Q: What is the target?

A: A DUF861 domain-containing protein from Actinomycetes, possibly just one domain of it. The binder, an antibody Fv, meets a site made of strands and neighbouring loops.

Q: Here is the target: MIELSVATEDLSLPEDYPLENVLYGTPAAKVQWLRTSTQGEGQLYVGVFTCEPCGVEDELLGDESVYMLEGRMTVEVIGGESVSLGAGDMASFPKGTKTVVHVHEPIKKFFVISG

And the starting Fv: VH: QVQLPESGPRLVKPSETLSLTCSVSGESISTKGISWTWIRQHPGKGLEWIGNIYYTEVAFYSPSLKTRLTISIDTSKNQFYLRLNSATAADTAVYYCARRYEDFPYYPEDPDEYFVWGQGTTVTVSS VL: DIVMTQSPLSLPVTPGEPASISCRSSQSLLLNKENSDLDWYLQKPGQSPQLLIYLGSNRVSGVPDRFSGSGSGTYFTLKISRVEAEDVGVYYCMQSLITPYTFGQGTKVEIK

Here is the predicted structure of the unmutated complex.
Amino acid sequence: MIELSVATEDLSLPEDYPLENVLYGTPAAKVQWLRTSTQGEGQLYVGVFTCEPCGVEDELLGDESVYMLEGRMTVEVIGGESVSLGAGDMASFPKGTKTVVHVHEPIKKFFVISG
Amino acid sequence: QVQLPESGPRLVKPSETLSLTCSVSGESISTKGISWTWIRQHPGKGLEWIGNIYYTEVAFYSPSLKTRLTISIDTSKNQFYLRLNSATAADTAVYYCARRYEDFPYYPEDPDEYFVWGQGTTVTVSS
Amino acid sequence: DIVMTQSPLSLPVTPGEPASISCRSSQSLLLNKENSDLDWYLQKPGQSPQLLIYLGSNRVSGVPDRFSGSGSGTYFTLKISRVEAEDVGVYYCMQSLITPYTFGQGTKVEIK
């Protein structure tokens, strides 16, 4: 079965995404969903995420892969290697990774969370 | 003005724990946007970041020290702490605590709003 | 770990002479199009380090305008247009983009 592939204007309307454990800044994050279910086992979330500059703690609820469309952020991994990501960069993090995410300028990222 | 006096024993015996306190005055240690930082300087050498902690107790450590190092915070006392187990002579240094402002798309004009260092305390690890 | 490399490590100067110190990072320090997470410190003899320049090129209030920072990404320069006797000490660049945060080796500026 082919999953629907659409232009970004065909995604869901942007929804506010509440951020918890904010370290600094006034975060304003939104998500546009492409997919929130799977025919297989576990869970699958696919979409586009935007966020204004801030610092937040985050623990990944599944394996997360990202492609940066716009902006720059640094993902500081507690107990592991940290990474700085700008437009065109990609990263993938295992479920349960604990981080501090520093959003340095408004970001837009495509993400897949599975697990 | 924010002040960051360091305190603790100036002489530590090998294999014992090096313990330092940074007492924060002039500001609440729970202020958002701050990472509370430890930095050291070995005799005649450059500066070394040891680690930092946020008021939420999330901490990051230098990889070279992380197996022996704990940084902790007590918001009720407005203090944060350095604890380095199994001290050796190689841990002899001046230890600084510091306040780093992290809400950085902004450009603070006042140095006390961006990065503040304590005066430093010398710790010697010797028999 | 991001390695910070300063050059030169020793810089004897005559008062009134310009001075230039470079700092290279092993990875990009970009925060955004305008700023890199690179600071410059001066440690005068017997004192704690003091911040001179933050985010690559921003002079801290109260720092004389003879000090200037430039550069972006992986290469940065601190310039002193005319060195004065009070400028002696060790200069450090520092990155605070990715833990562990790291300093350059230091550049000792002294009057010859």

How do they meet?

A: The heavy chain (HC) touches the Leu23–Tyr24 loop and a patch around Glu57, Ile78 and Val100. The light chain (LC) covers Arg72, Ser82 to Ser84 and Glu105, and both reach Glu76 and His104. Binder residues always carry HC or LC, numbered sequentially along each chain; the others are the target's. All structures and outcomes here are computed, with no experiment to confirm them. Each design is compared with its parent, the best so far.

Q: How would HC E102L + D103E + Y106I change engagement with the target?

A: It strengthens predicted engagement, and this design becomes the parent. In CDR-H3, HC Leu102 keeps the contact with Tyr24, the longer HC Glu103 reaches the Gly25 backbone with a hydrogen bond, and HC Ile106 meets Tyr24 and Pro53 where tyrosine had no steady contact. HC Tyr54 gains bonds to Glu76 and His102, while LC Thr99 loses its bonds to Glu76. Nonpolar side chains plausibly suit those tyrosine and proline rings, though no single edit can take the credit.

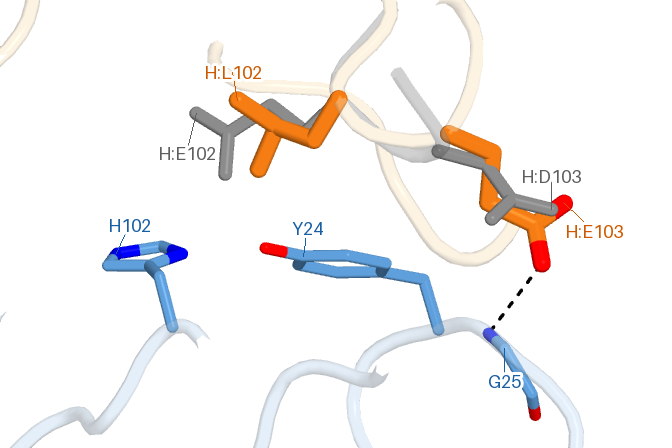
HC D103E and E102L beside Tyr24, Gly25 and His102, with old side chains gray, new ones orange and target residues blue. These views use one predicted model apiece and draw its polar contacts as dashes; the text goes by what most predictions agree on, which may be fewer bonds.

Q: Say whether HC L102A + LC N32G hurts or helps binding.

A: It hurts badly in the prediction. HC Ala102 makes a backbone hydrogen bond to Tyr24 but gives up leucine's packing, and LC Gly32 only grazes Glu105, where asparagine rested. Both edits remove side-chain surface, which probably loosens the fit.

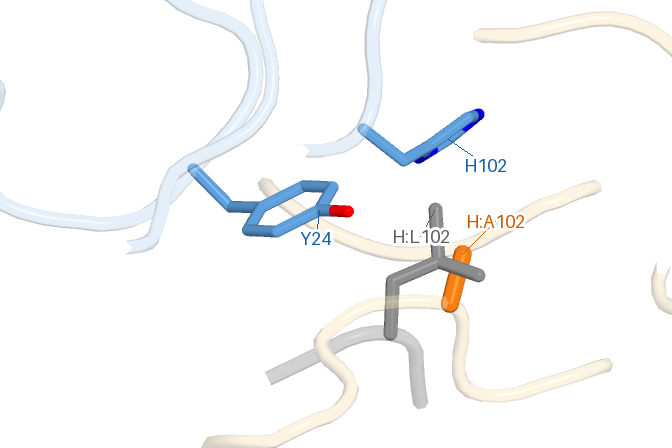
HC L102A with Tyr24 and His102.

Q: True or false: LC L30V + N32M + K33Y binds less tightly than the parent.

A: True, it is predicted to bind less tightly. These CDR-L1 positions keep their backbone bonds to Arg72 and Glu105, and LC Met32 adds His104, but LC Leu97 loses its backbone bond to Thr74. Removing a lysine near acidic Glu105 may also cost something.

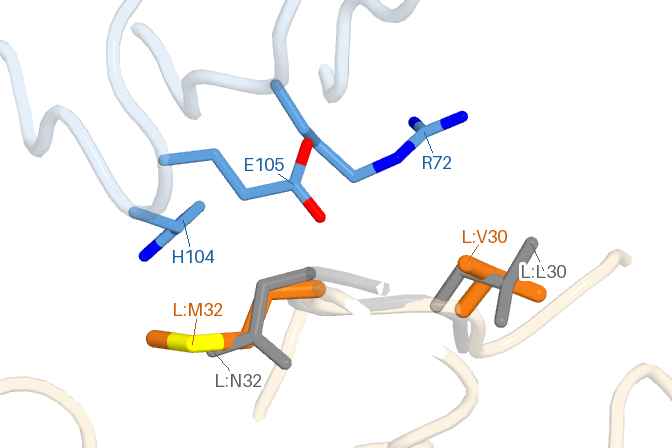
LC N32M and L30V with Arg72, His104 and Glu105.

Q: If we make HC F60K + LC L30Q, do we lose affinity?

A: Yes, predicted affinity falls steeply. In CDR-H2, HC Phe60 lies against Glu76, Ile78 and Val100; lysine instead bonds to the backbone of Val77 and Gly80. LC Gln30 loses the backbone bond to Arg72. New polar bonds seem a poor substitute for a ring covering hydrophobic residues.

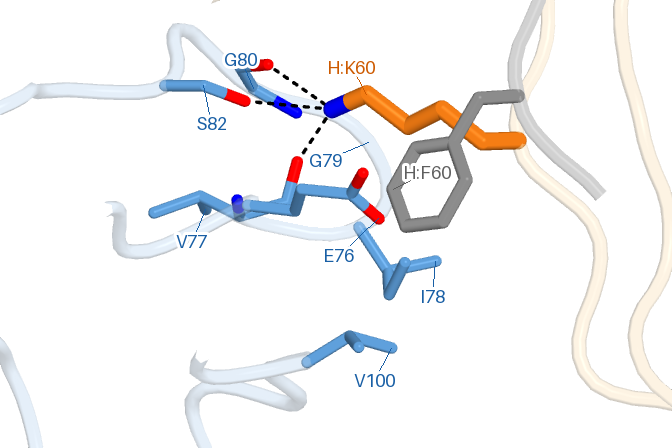
HC F60K with Glu76, Val77, Ile78, Gly80 and Val100.

Q: How would HC E103D + LC Y101L change engagement?

A: Predicted engagement is about unchanged, and the parent stays. The shorter HC Asp103 still touches Tyr24 but misses Gly25, and LC Leu101 cannot make tyrosine's hydrogen bond to Glu76. Neither bond appears essential.

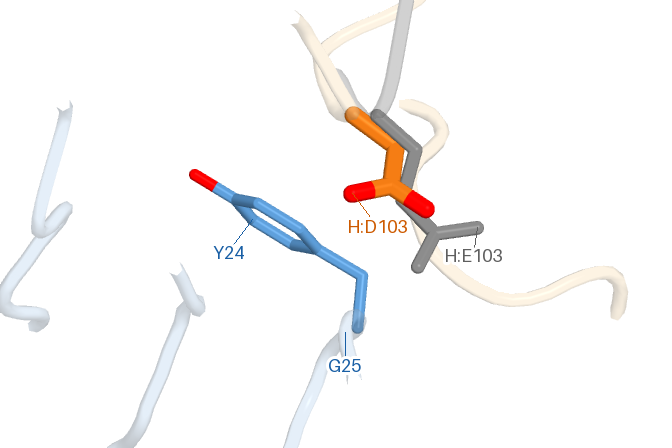
HC E103D with Tyr24 and Gly25.

Q: Does HC K32Y + G33L + LC L31V hurt or help?

A: It hurts the modelled binding greatly. Both enlarged CDR-H1 residues keep their Leu23 contacts and add Tyr24, while HC Glu103 loses its Tyr24 contact and Gly25 bond. LC Val31 still meets His104. The extra bulk may crowd CDR-H3 away from the target loop.

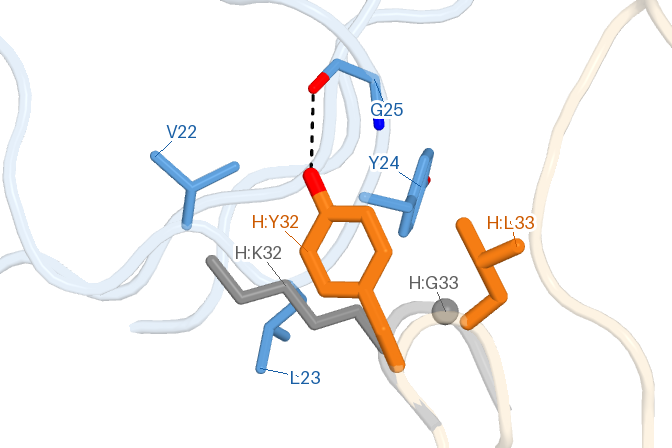
HC K32Y and G33L with Leu23, Tyr24 and Gly25.

Q: True or false: HC Y55F + L102F binds less tightly than the parent.

A: True, and the predicted drop is large. HC Phe55 settles against Leu23, which tyrosine only brushed, and HC Phe102 touches His102 as well as Tyr24. LC Leu97 loses its Thr74 bond, but the contacts do little to explain so large a fall.

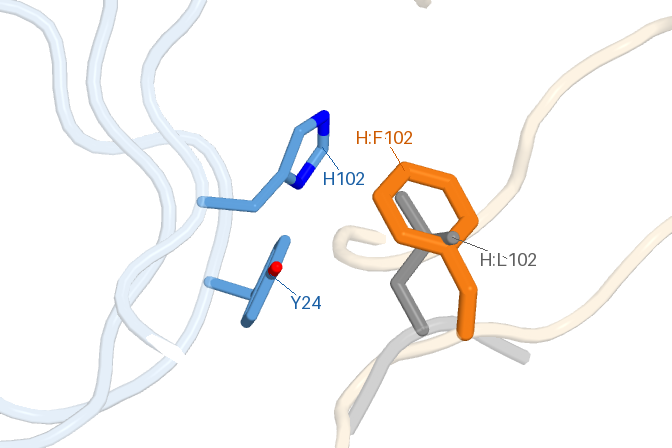
HC L102F with Tyr24 and His102.

Q: With HC K32S + LC L31V + L97A, do we lose affinity?

A: Yes, computed affinity falls. In CDR-L3, LC Ala97 loses leucine's contact with Ser84 and its backbone bond to Thr74, and LC Leu30 loses its bond to Arg72. HC Ser32 shifts from Leu23 to Tyr24, while LC Val31 keeps His104. Smaller side chains may leave the light chain less well seated.

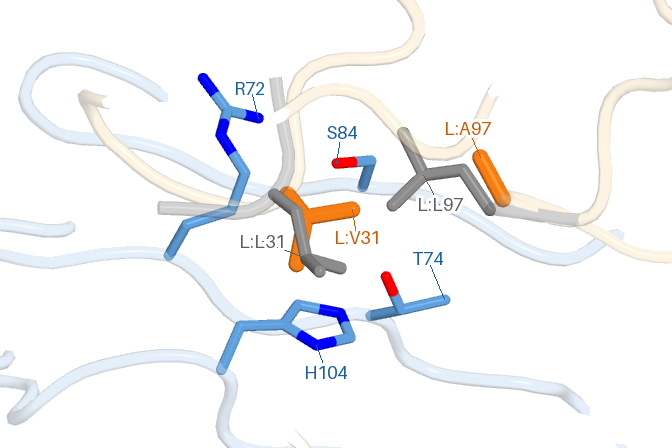
LC L97A and L31V with Arg72, Thr74, Ser84 and His104.

Q: What would HC Y54W + E103V do to engagement?

A: It weakens predicted engagement. HC Trp54 touches Leu23 and Tyr24, but gives up Val100 and tyrosine's hydrogen bonds to Glu76 and His102. HC Val103 has no steady contact, and the light chain's bonds to Arg72 and Thr74 go too. Tryptophan may be too bulky here, or valine too short.

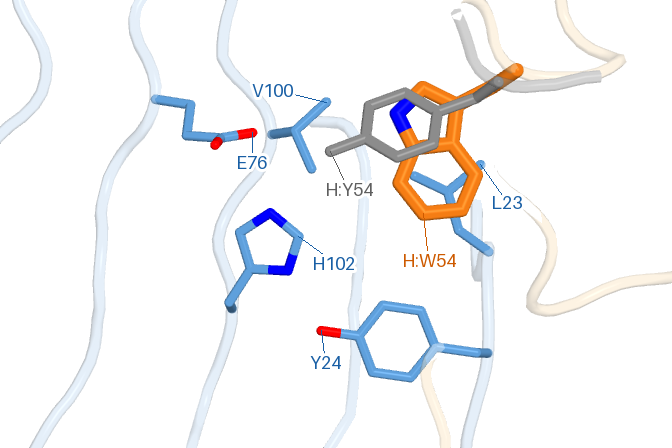
HC Y54W with Leu23, Tyr24, Glu76, Val100 and His102.

Q: Say whether HC E103T + LC N32H hurts or helps.

A: It is predicted to hurt severely. HC Thr103, like valine, loses Tyr24 and Gly25, while LC His32 still rests on Glu105. Since aspartate keeps Tyr24, branching close to the backbone or loss of the charge may be the trouble, though the histidine could contribute.

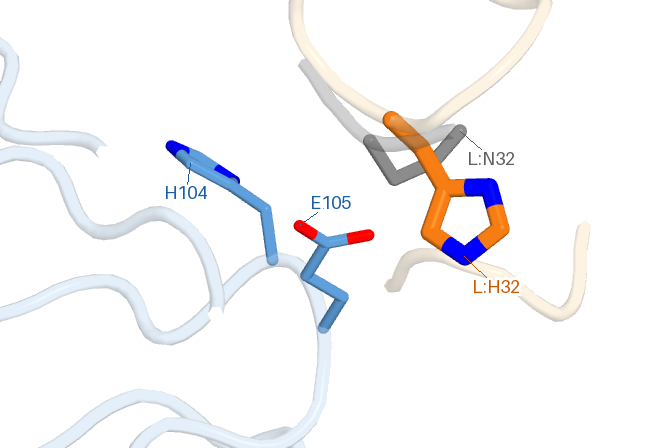
LC N32H with His104 and Glu105.

Q: True or false: HC P105L + LC I98M binds less tightly than the parent.

A: False; it is predicted to bind more tightly and becomes the parent. LC Met98 lies along Ser82, Val83 and Ser84 as isoleucine did, and HC position 105 has no steady contact before or after. LC Thr99 regains its backbone bond to Glu76, while HC Tyr54 loses Glu76, Val100 and His102. Flexible methionine may fit the strand better, or removing proline may relax CDR-H3; the contacts do not settle it.

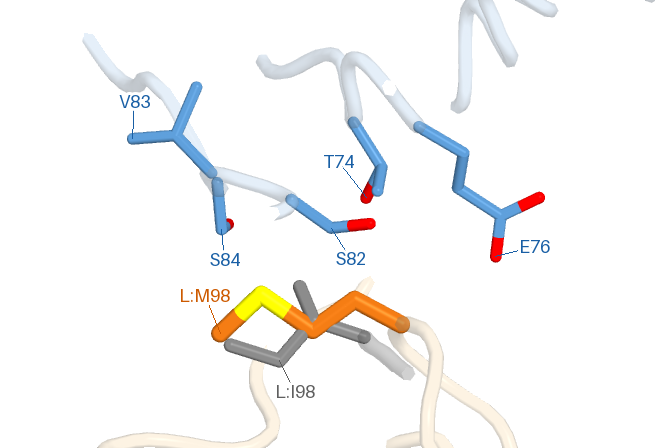
LC I98M with Glu76, Ser82, Val83 and Ser84.

Q: If we make HC I106F + LC L31I + M98I, do we lose affinity?

A: Yes, modelled affinity falls. HC Phe106 adds Gly25 to Tyr24 and Pro53, and LC Ile31 keeps His104. However, LC Ile98 misses Val83, and LC Thr99 loses its backbone bond to Glu76. That fits a role for methionine without isolating it.

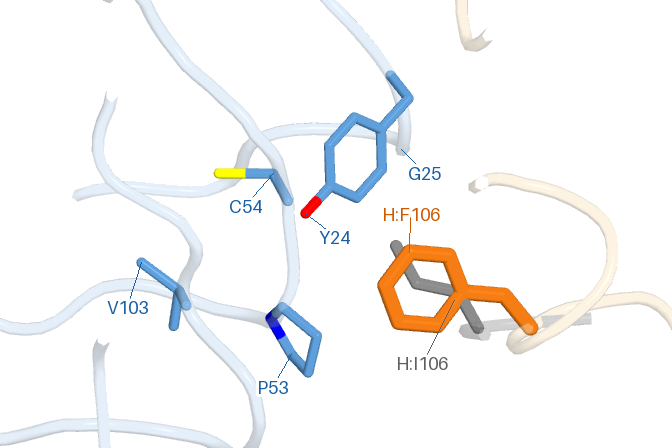
HC I106F with Tyr24, Gly25 and Pro53.

Q: How would HC Y54F + I106Y + LC L30D change engagement?

A: It weakens engagement in the prediction. HC Phe54 keeps Leu23, and HC Tyr106 adds Gly25 and a bond to the Cys54 backbone. LC Asp30 scarcely reaches Arg72 despite their opposite charges, so leucine's packing along the arginine may be worth more.

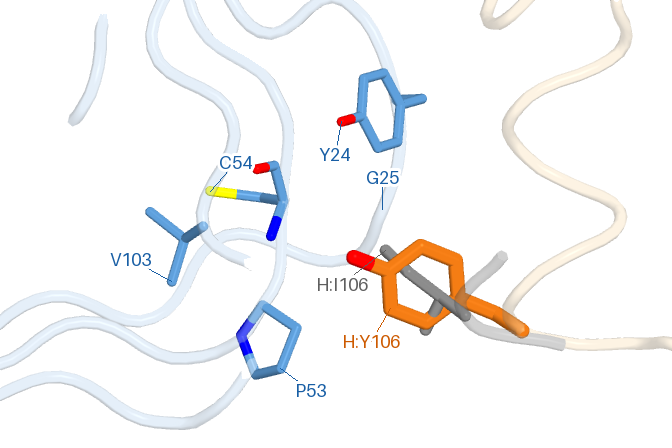
HC I106Y with Tyr24, Gly25, Pro53 and Cys54.

Q: Does HC T56Q + V58H hurt or help?

A: It hurts predicted binding. HC Gln56 loses threonine's hydrogen bond and packing with Glu57. HC His58 supplies its own bond to Glu57 and keeps Ile78, and HC Tyr54 recovers its bonds as LC Thr99 loses one to Glu76. The compact original pair probably fits this patch better.

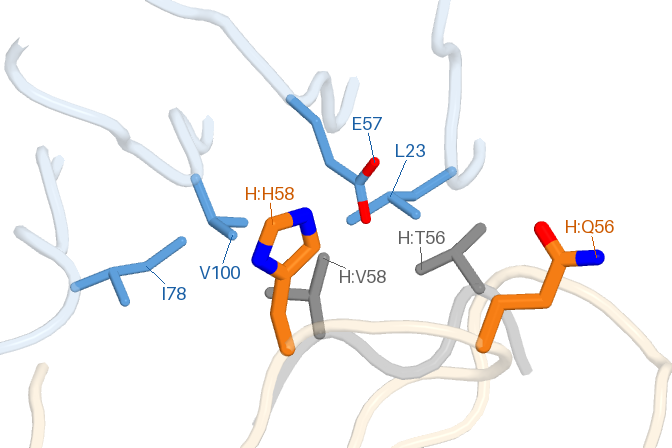
HC V58H and T56Q with Glu57, Ile78 and Val100.

Q: True or false: HC T31A + K32N binds less tightly than the parent.

A: False; predicted binding is roughly equal, and the parent stays. HC position 31 has no steady contact either way, and HC Asn32 skims Leu23 just as lysine did. Both sit at the fringe, which likely explains the tolerance.

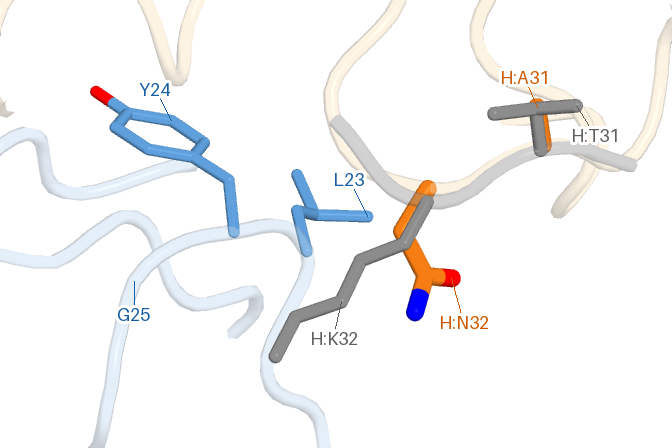
HC K32N and T31A with Leu23, Tyr24 and Gly25.

Q: With HC L102Y + LC Y101Q, do we lose affinity?

A: Yes, predicted affinity falls. HC Tyr102 adds His102 to Tyr24, as phenylalanine did, and LC Gln101 loses a faint contact with Glu76. HC Tyr54 regains Glu76 and Val100, but LC Thr99 loses bonds to Glu76 and Ser82. A ring at HC position 102 may shift how the whole Fv sits.

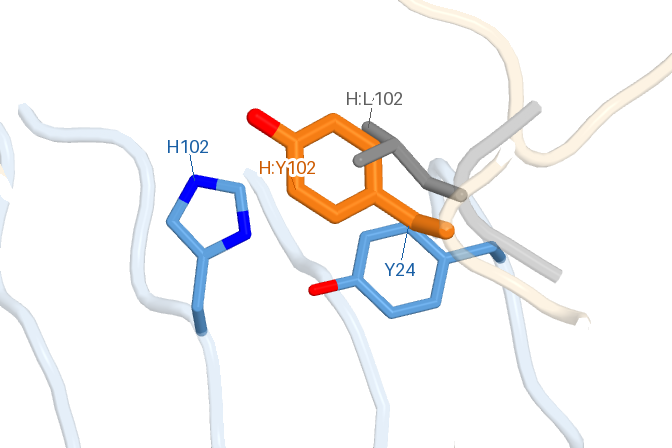
HC L102Y with Tyr24 and His102.

Q: Which design is best overall?

A: The one carrying HC E102L + D103E + P105L + Y106I and LC I98M. Its modelled interface is confident, and it is predicted to bind far better than the start.

Its sequence is: VH: QVQLPESGPRLVKPSETLSLTCSVSGESISTKGISWTWIRQHPGKGLEWIGNIYYTEVAFYSPSLKTRLTISIDTSKNQFYLRLNSATAADTAVYYCARRYLEFLIYPEDPDEYFVWGQGTTVTVSS VL: DIVMTQSPLSLPVTPGEPASISCRSSQSLLLNKENSDLDWYLQKPGQSPQLLIYLGSNRVSGVPDRFSGSGSGTYFTLKISRVEAEDVGVYYCMQSLMTPYTFGQGTKVEIK

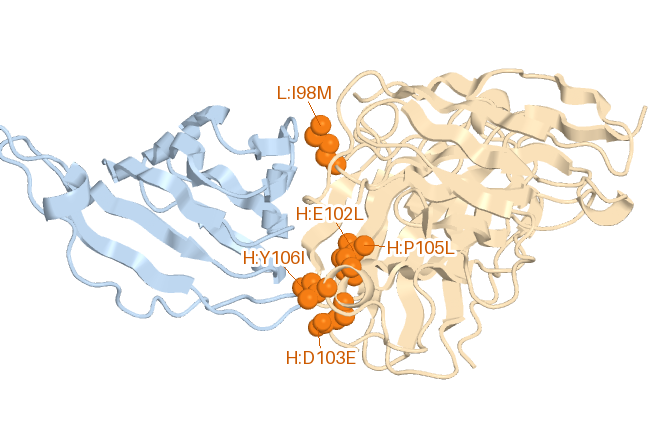
The final complex, with the target pale blue, the binder pale orange and side chains that differ from the start as orange spheres.

Q: What does this target want from a binder?

A: The predictions favor medium-sized aliphatic residues around Tyr24 and Pro53, namely HC Leu102 and Ile106, with glutamate or aspartate at HC 103. They favor HC Gly33 and Tyr54 against Leu23, compact HC Thr56 and Val58 at Glu57, and HC Phe60 over Ile78 and Val100.

On the light chain, they favor LC Leu30 at Arg72, LC Leu31 and Leu97 at His104, LC Asn32 and Lys33 at Glu105, LC Met98 along Ser82 to Ser84, and LC Thr99 bonded to Glu76.

They disfavor extra bulk at HC 33, rings at HC 102 or 106, valine or threonine at HC 103, alanine at HC 102 or LC 97, and polar replacements for HC Phe60 or LC Leu30. Every design combines edits, so these preferences are inferences, and added contacts alone are a poor guide to predicted affinity.